# Reshaping a nanobody's interface with a DUF306 protein

The target was the DUF306 domain-containing protein from Leadbetterella byssophila.

Target sequence: MRHLIFLFLGLFFFSCDEKSVTTFSELEGSWNFVGYESGYLDCPIDSVYLNITKGDKEYKVEGRAFVNLFHSTVDIGEGKSFKFGTIGSTKMAGPPELMECETAFFEQLKHISIYKLNGNRLHLTYEAKPEQSSIPPVLIFERK

Starting nanobody sequence: EVQLVESGGGLVQAGGSLRLSCVASGITLSSRDLAWYRQPPGNERDWVATIYGGQLYYADSVKGRFTVSRDNAKNTLYLQMNSLEPEDTATYYCWDFWNSIWGQGTLVTVSS

Folding the sequences together gives this model.
Amino acid sequence: MRHLIFLFLGLFFFSCDEKSVTTFSELEGSWNFVGYESGYLDCPIDSVYLNITKGDKEYKVEGRAFVNLFHSTVDIGEGKSFKFGTIGSTKMAGPPELMECETAFFEQLKHISIYKLNGNRLHLTYEAKPEQSSIPPVLIFERK
Amino acid sequence: EVQLVESGGGLVQAGGSLRLSCVASGITLSSRDLAWYRQPPGNERDWVATIYGGQLYYADSVKGRFTVSRDNAKNTLYLQMNSLEPEDTATYYCWDFWNSIWGQGTLVTVSS
């Protein structure tokens, strides 16, 4: 009898029990960077990767750009939204060519808003704005 | 289990040569992205040279004097240092990009 009363109170009130969390388990794991779809930059990519893991309340990313390790949070949502939080990185110096590639890679990550998953290929990009004349780069990753 | 062990450091006169070795265990160095860094006394670690994607890169301060090579049969990375200058005095470290690990370093002292 007490349980039925609490069920009616639950119905009464608020849907304040939004505790279920949508999961995106298909994105979890290790991903090797295989380049830009459009050939945006011609960079050596041998050691570029990211790992996506589910944390307590958010998704986490860690990986290697060209020279430096990096980490961030990722906000993944319905409608294939995919957005990096603040990107933290190590501060090692390296070959100028690789450092240029790394700077460009981090700059593109900051703009990412959309993912597309097709088998073992993950595409990260953002929507072109009407005022932009250039096509957004598409980063391509392959599941390790 | 993965280790990098540097050796070949020592005291050398300016204008002299040394060859440093970095022996790997727990990994195979063939086709790996690898680097040499150095830490001068009282300073931060500086980049020296890199093998990445099969290409060789050198810091401007060592171009033409230092050469990186790899012996896959010995699982060893080398740094050949010629025309050494007092400014080359540092502890030299090898670096493996994939595992993000350092060796313990080998000290090079170049006296004038």

Every structure and outcome below reflects a computed view of the interface rather than a laboratory measurement.

## CDR3 beside target Leu69

The first variant, N99E+S100Q, raised predicted binding. Binder position 99 had no stable target contact before or after, but the longer Gln100 rested against target Leu69, which Ser100 had only grazed. Binder Tyr52 also gained a hydrogen bond to the target Asp46 backbone, while contacts with target Ser47 were lost. Neither change was tested alone, and both were carried forward as the running best.

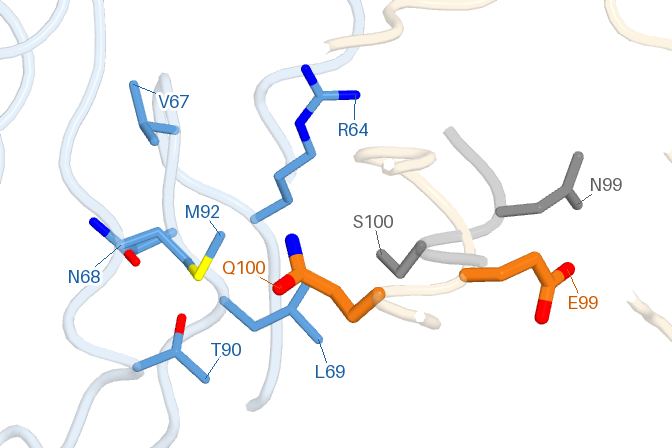
N99E+S100Q is shown near target Val67, Leu69 and Thr90, with old side chains gray, new ones orange and target residues blue. Throughout, dashed lines are the polar contacts of just the one model drawn; a bond that most other predictions lack is treated as absent in the text.

## CDR1 and CDR2 against the target loops

In the Y52F variant, predicted binding was weaker than in the running best. Binder Tyr52, in CDR2, had hydrogen-bonded to the backbone of target Pro44 and Asp46 while lying against both residues, Phe66 and Leu98. Phenylalanine kept the packing but lost those bonds, suggesting that the hydroxyl mattered.

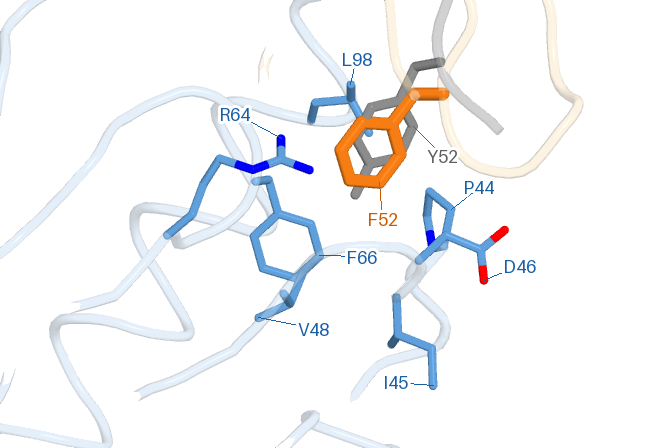
Y52F is shown with target Pro44, Asp46, Phe66 and Leu98.

The predicted effect of Y57H was a large drop in target engagement relative to the running best. Both side chains at this CDR2 position lay against target Pro95, so the contacts did not explain the loss. Histidine's smaller, more polar ring may have covered the proline less well.

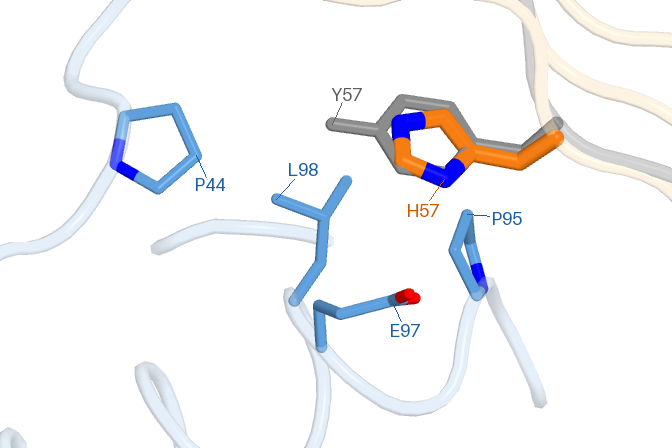
Y57H appears beside target Pro95, Glu97 and Leu98.

The complex bearing D33Y was predicted to be far looser than with the running best. Binder Asp33, in CDR1, had formed a salt bridge with target Arg64, despite sitting near the negatively charged target Asp46. Tyrosine removed the charge and added bulk. Either could have hurt, but the variant could not be placed reliably on the target.

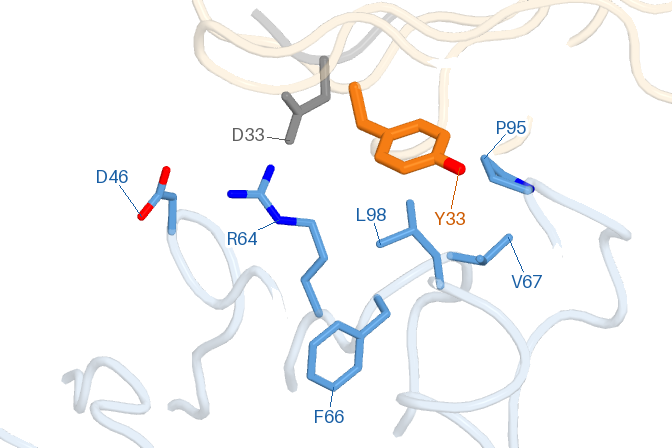
D33Y is shown with target Asp46, Arg64 and Phe66.

Next, Y52M+Y57R sharply lowered predicted binding. It removed two aromatic rings from CDR2, including the one against target Pro95, along with the hydroxyl that had reached the target backbone. No dependable bound arrangement emerged, and the loss could not be assigned to either change.

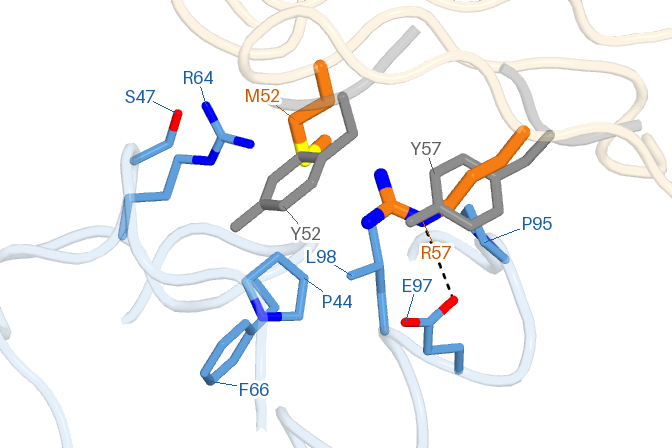
Y52M+Y57R appears among target Pro44, Phe66, Pro95 and Glu97.

In the D33E variant, modelled binding was weaker than in the running best. Binder Glu33 stayed near target Asp46 and hydrogen-bonded to target Ser47, but lacked the salt bridge to Arg64. Binder Tyr52 also lost its contacts with Asp46. Keeping the charge was apparently insufficient when the side chain grew by a carbon.

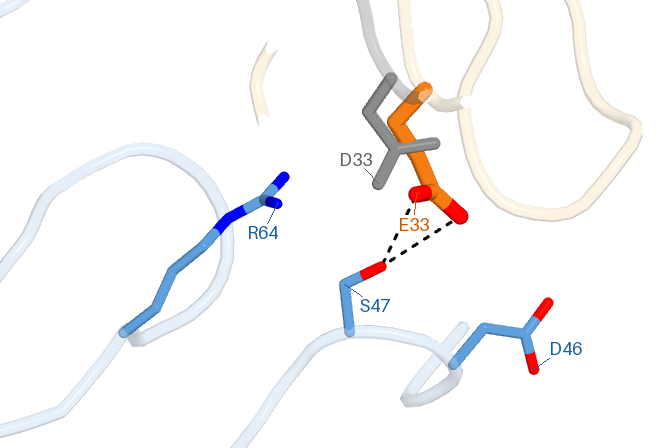
D33E is shown with target Asp46, Ser47 and Arg64.

With Y52R, predicted target engagement fell below that of the running best. Arginine hydrogen-bonded to the backbone of target Pro44, Asp46 and Phe66, but gave up the ring's packing and brought a positive charge close to target Arg64. The hydrogen bonds seemingly could not offset those costs.

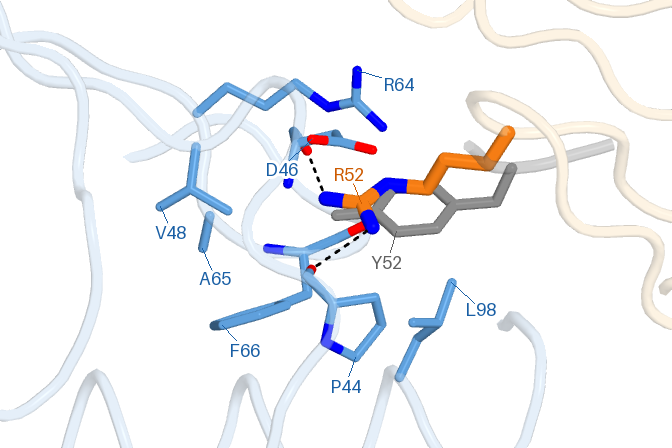
Y52R appears beside target Pro44, Asp46, Arg64 and Phe66.

## CDR3 at target Val67

The complex bearing F97M was predicted to be tighter than with the running best. Binder Phe97 had rested against target Arg64 and Val67, whereas methionine retained only Val67. Elsewhere, the backbone of binder Gly53 gained a hydrogen bond to target Asp46. A flexible hydrophobic side chain may have let the binder settle better than a rigid ring did. F97M joined the running best.

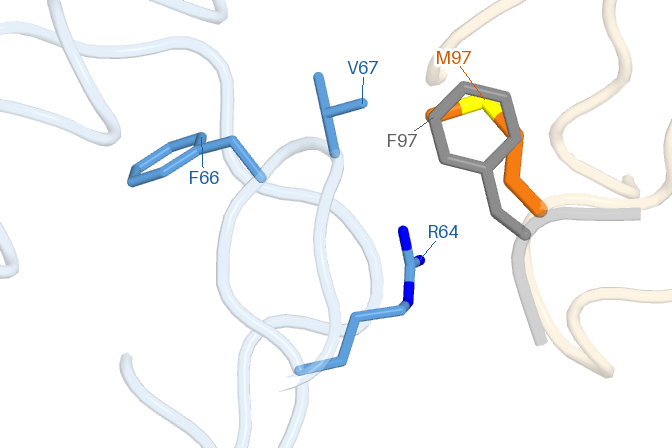
F97M is shown with target Arg64, Phe66 and Val67.

## Around target Pro95 and Pro44

Here T50S lowered predicted binding. Binder Thr50, in CDR2, had sat against target Pro95, which serine only brushed. Threonine's methyl group probably supplied a useful nonpolar contact with the proline ring.

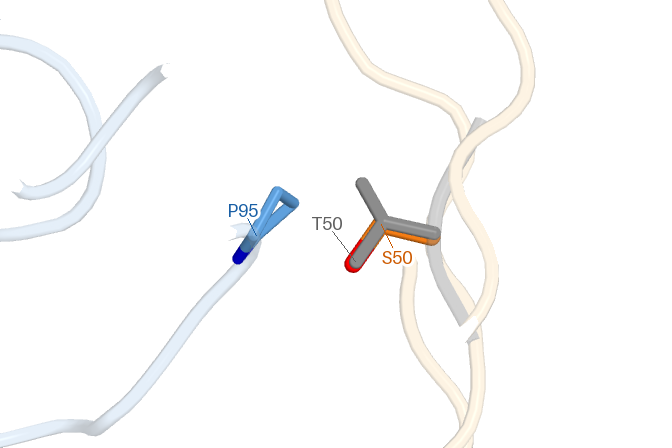
T50S appears beside target Pro95.

In the D33V+Y52F variant, computed binding was far weaker than in the running best. The binder lost both the carboxylate that had paired with target Arg64 and the hydroxyl that had bonded to the target backbone. Its position on the target was too uncertain to reveal any new contacts.

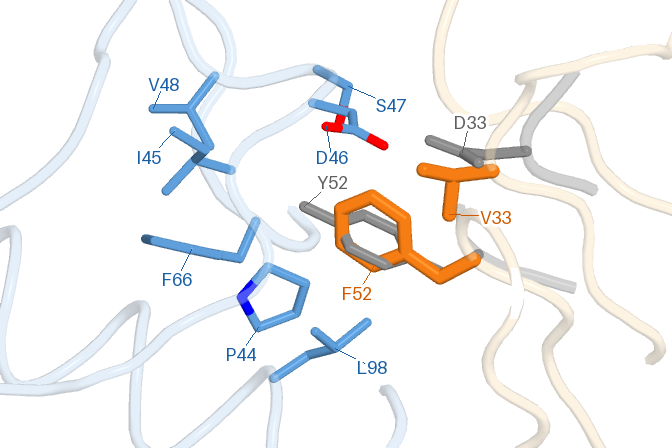
D33V+Y52F is shown with target Pro44, Asp46, Ser47 and Phe66.

The effect of Y52D was a steep fall in predicted engagement. Binder Asp52 formed a salt bridge with target Arg64, but sat near the like charge of target Asp46. The backbone hydrogen bonds vanished, and of tyrosine's packing partners only target Leu98 remained. The new ion pair appeared to be a poor exchange.

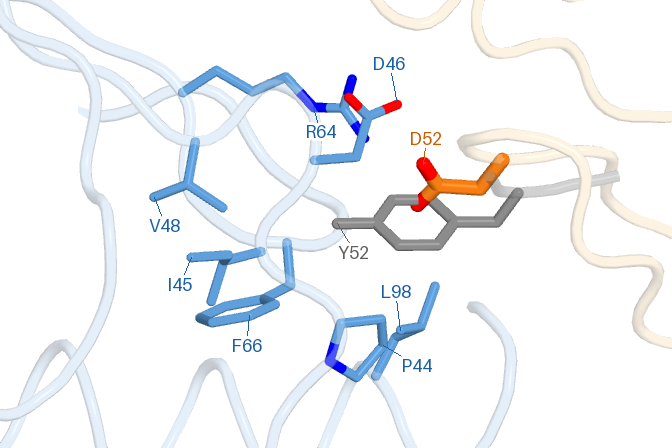
Y52D appears among target Asp46, Arg64 and Leu98.

When Y52F was tried alone on the binder now carrying Met97, the complex was predicted to be looser than with the running best. The ring still met target Pro44, Phe66 and Leu98, but the hydroxyl's bonds disappeared, as did the bond from binder Gly53 to target Asp46. This loss was milder than with D33V+Y52F, implying that D33V had added its own cost.

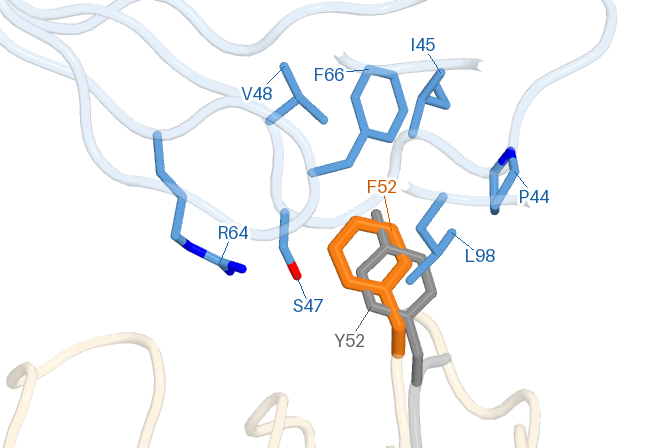
Y52F is shown with target Pro44, Phe66 and Leu98.

Next, Y52V+Q100L greatly lowered predicted binding. Binder Val52 reached only target Leu98. In CDR3, Leu100 lay against target Leu69 and Thr90, but could not make the hydrogen bond that Gln100 had by then formed with the target Val67 backbone. The other results at position 52 made valine a likely contributor, although neither change was isolated.

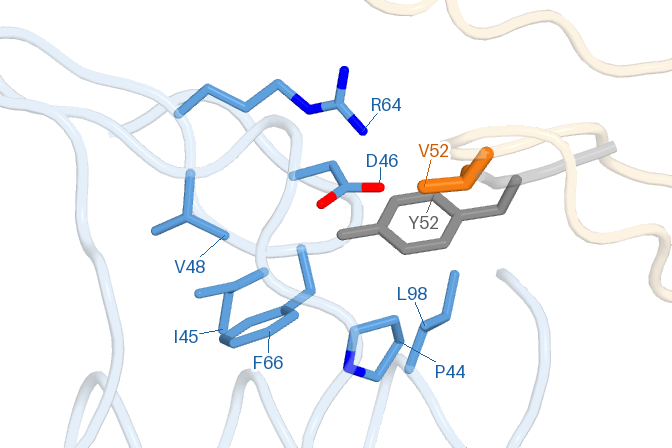
Y52V appears among target Pro44, Asp46, Phe66 and Leu98.

In the Y52I variant, predicted binding was far weaker than in the running best. Isoleucine made no backbone hydrogen bonds and merely skimmed target Ser47, Arg64, Phe66 and Leu98. A branched hydrophobic side chain apparently could not replace tyrosine's reach, flat ring and polar tip.

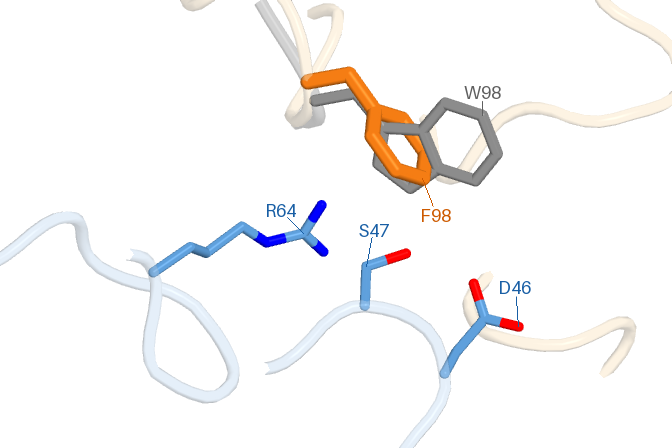
Y52I is shown with target Ser47, Arg64, Phe66 and Leu98.

## CDR3 near target Ser47

With W98F, predicted engagement was reduced relative to the running best. Binder Trp98 had leaned on target Ser47, while the smaller phenylalanine found no lasting contact. It probably surrendered that packing without offering a polar interaction in return.

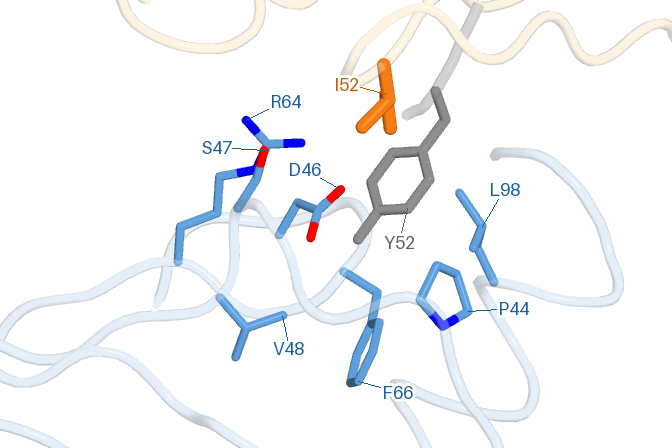
W98F appears beside target Asp46, Ser47 and Arg64.

The complex bearing W98D was predicted to be tighter than with the running best. Binder Asp98 traded the contact with target Ser47 for a hydrogen bond to target Tyr49 and a salt bridge with target Arg64. Meanwhile, binder Asp33 no longer sat close to the like charge of target Asp46 and hydrogen-bonded to Ser47. Together with W98F, this suggested that suitable partners mattered more here than aromatic bulk. W98D was kept.

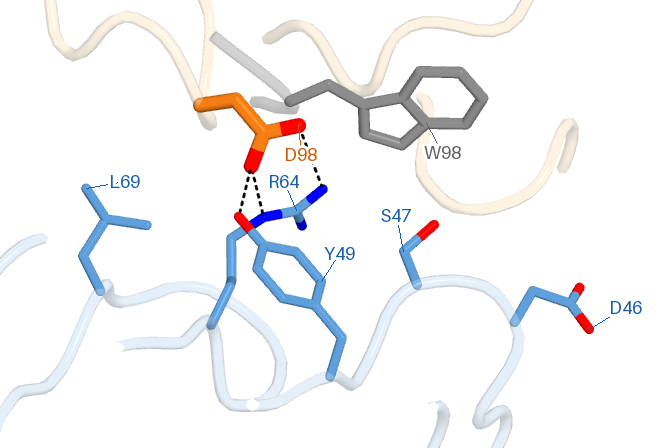
W98D is shown with target Ser47, Tyr49 and Arg64.

## The whole interface

The overall best design carried F97M+W98D+N99E+S100Q. It was predicted to bind far better than the starting nanobody, and its interface was modelled with confidence.

Final sequence: EVQLVESGGGLVQAGGSLRLSCVASGITLSSRDLAWYRQPPGNERDWVATIYGGQLYYADSVKGRFTVSRDNAKNTLYLQMNSLEPEDTATYYCWDMDEQIWGQGTLVTVSS

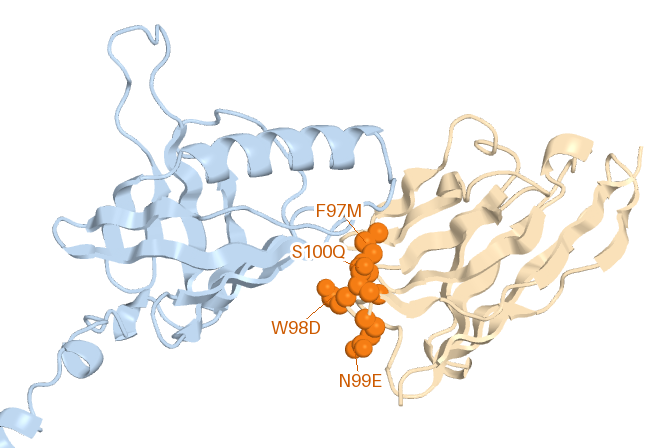
The final complex shows the target in pale blue, the binder in pale orange and the F97M+W98D+N99E+S100Q side chains as orange spheres.

The predictions favored tyrosine at binder position 52, combining a hydrogen bond to the target Pro44 backbone with packing against target Pro44, Phe66 and Leu98. They also favored aspartates at binder positions 33 and 98, both paired with target Arg64, and binder Thr50 and Tyr57 over target Pro95.

Elsewhere in CDR3, flexible methionine was preferred to phenylalanine at position 97, where it finally rested against target Arg64. Binder Gln100, against target Leu69, was favored together with Glu99. The binder's framework residues Tyr37, Trp47 and Trp102, along with its Trp95, covered the target loop from Met92 to Pro96 but were never varied.

The predictions argued against replacing binder Tyr52 with charged or aliphatic residues or even removing its hydroxyl. They also disfavored lengthening Asp33 or exchanging it for a hydrophobic residue, trimming Thr50 to serine, and placing histidine at position 57 or phenylalanine at position 98.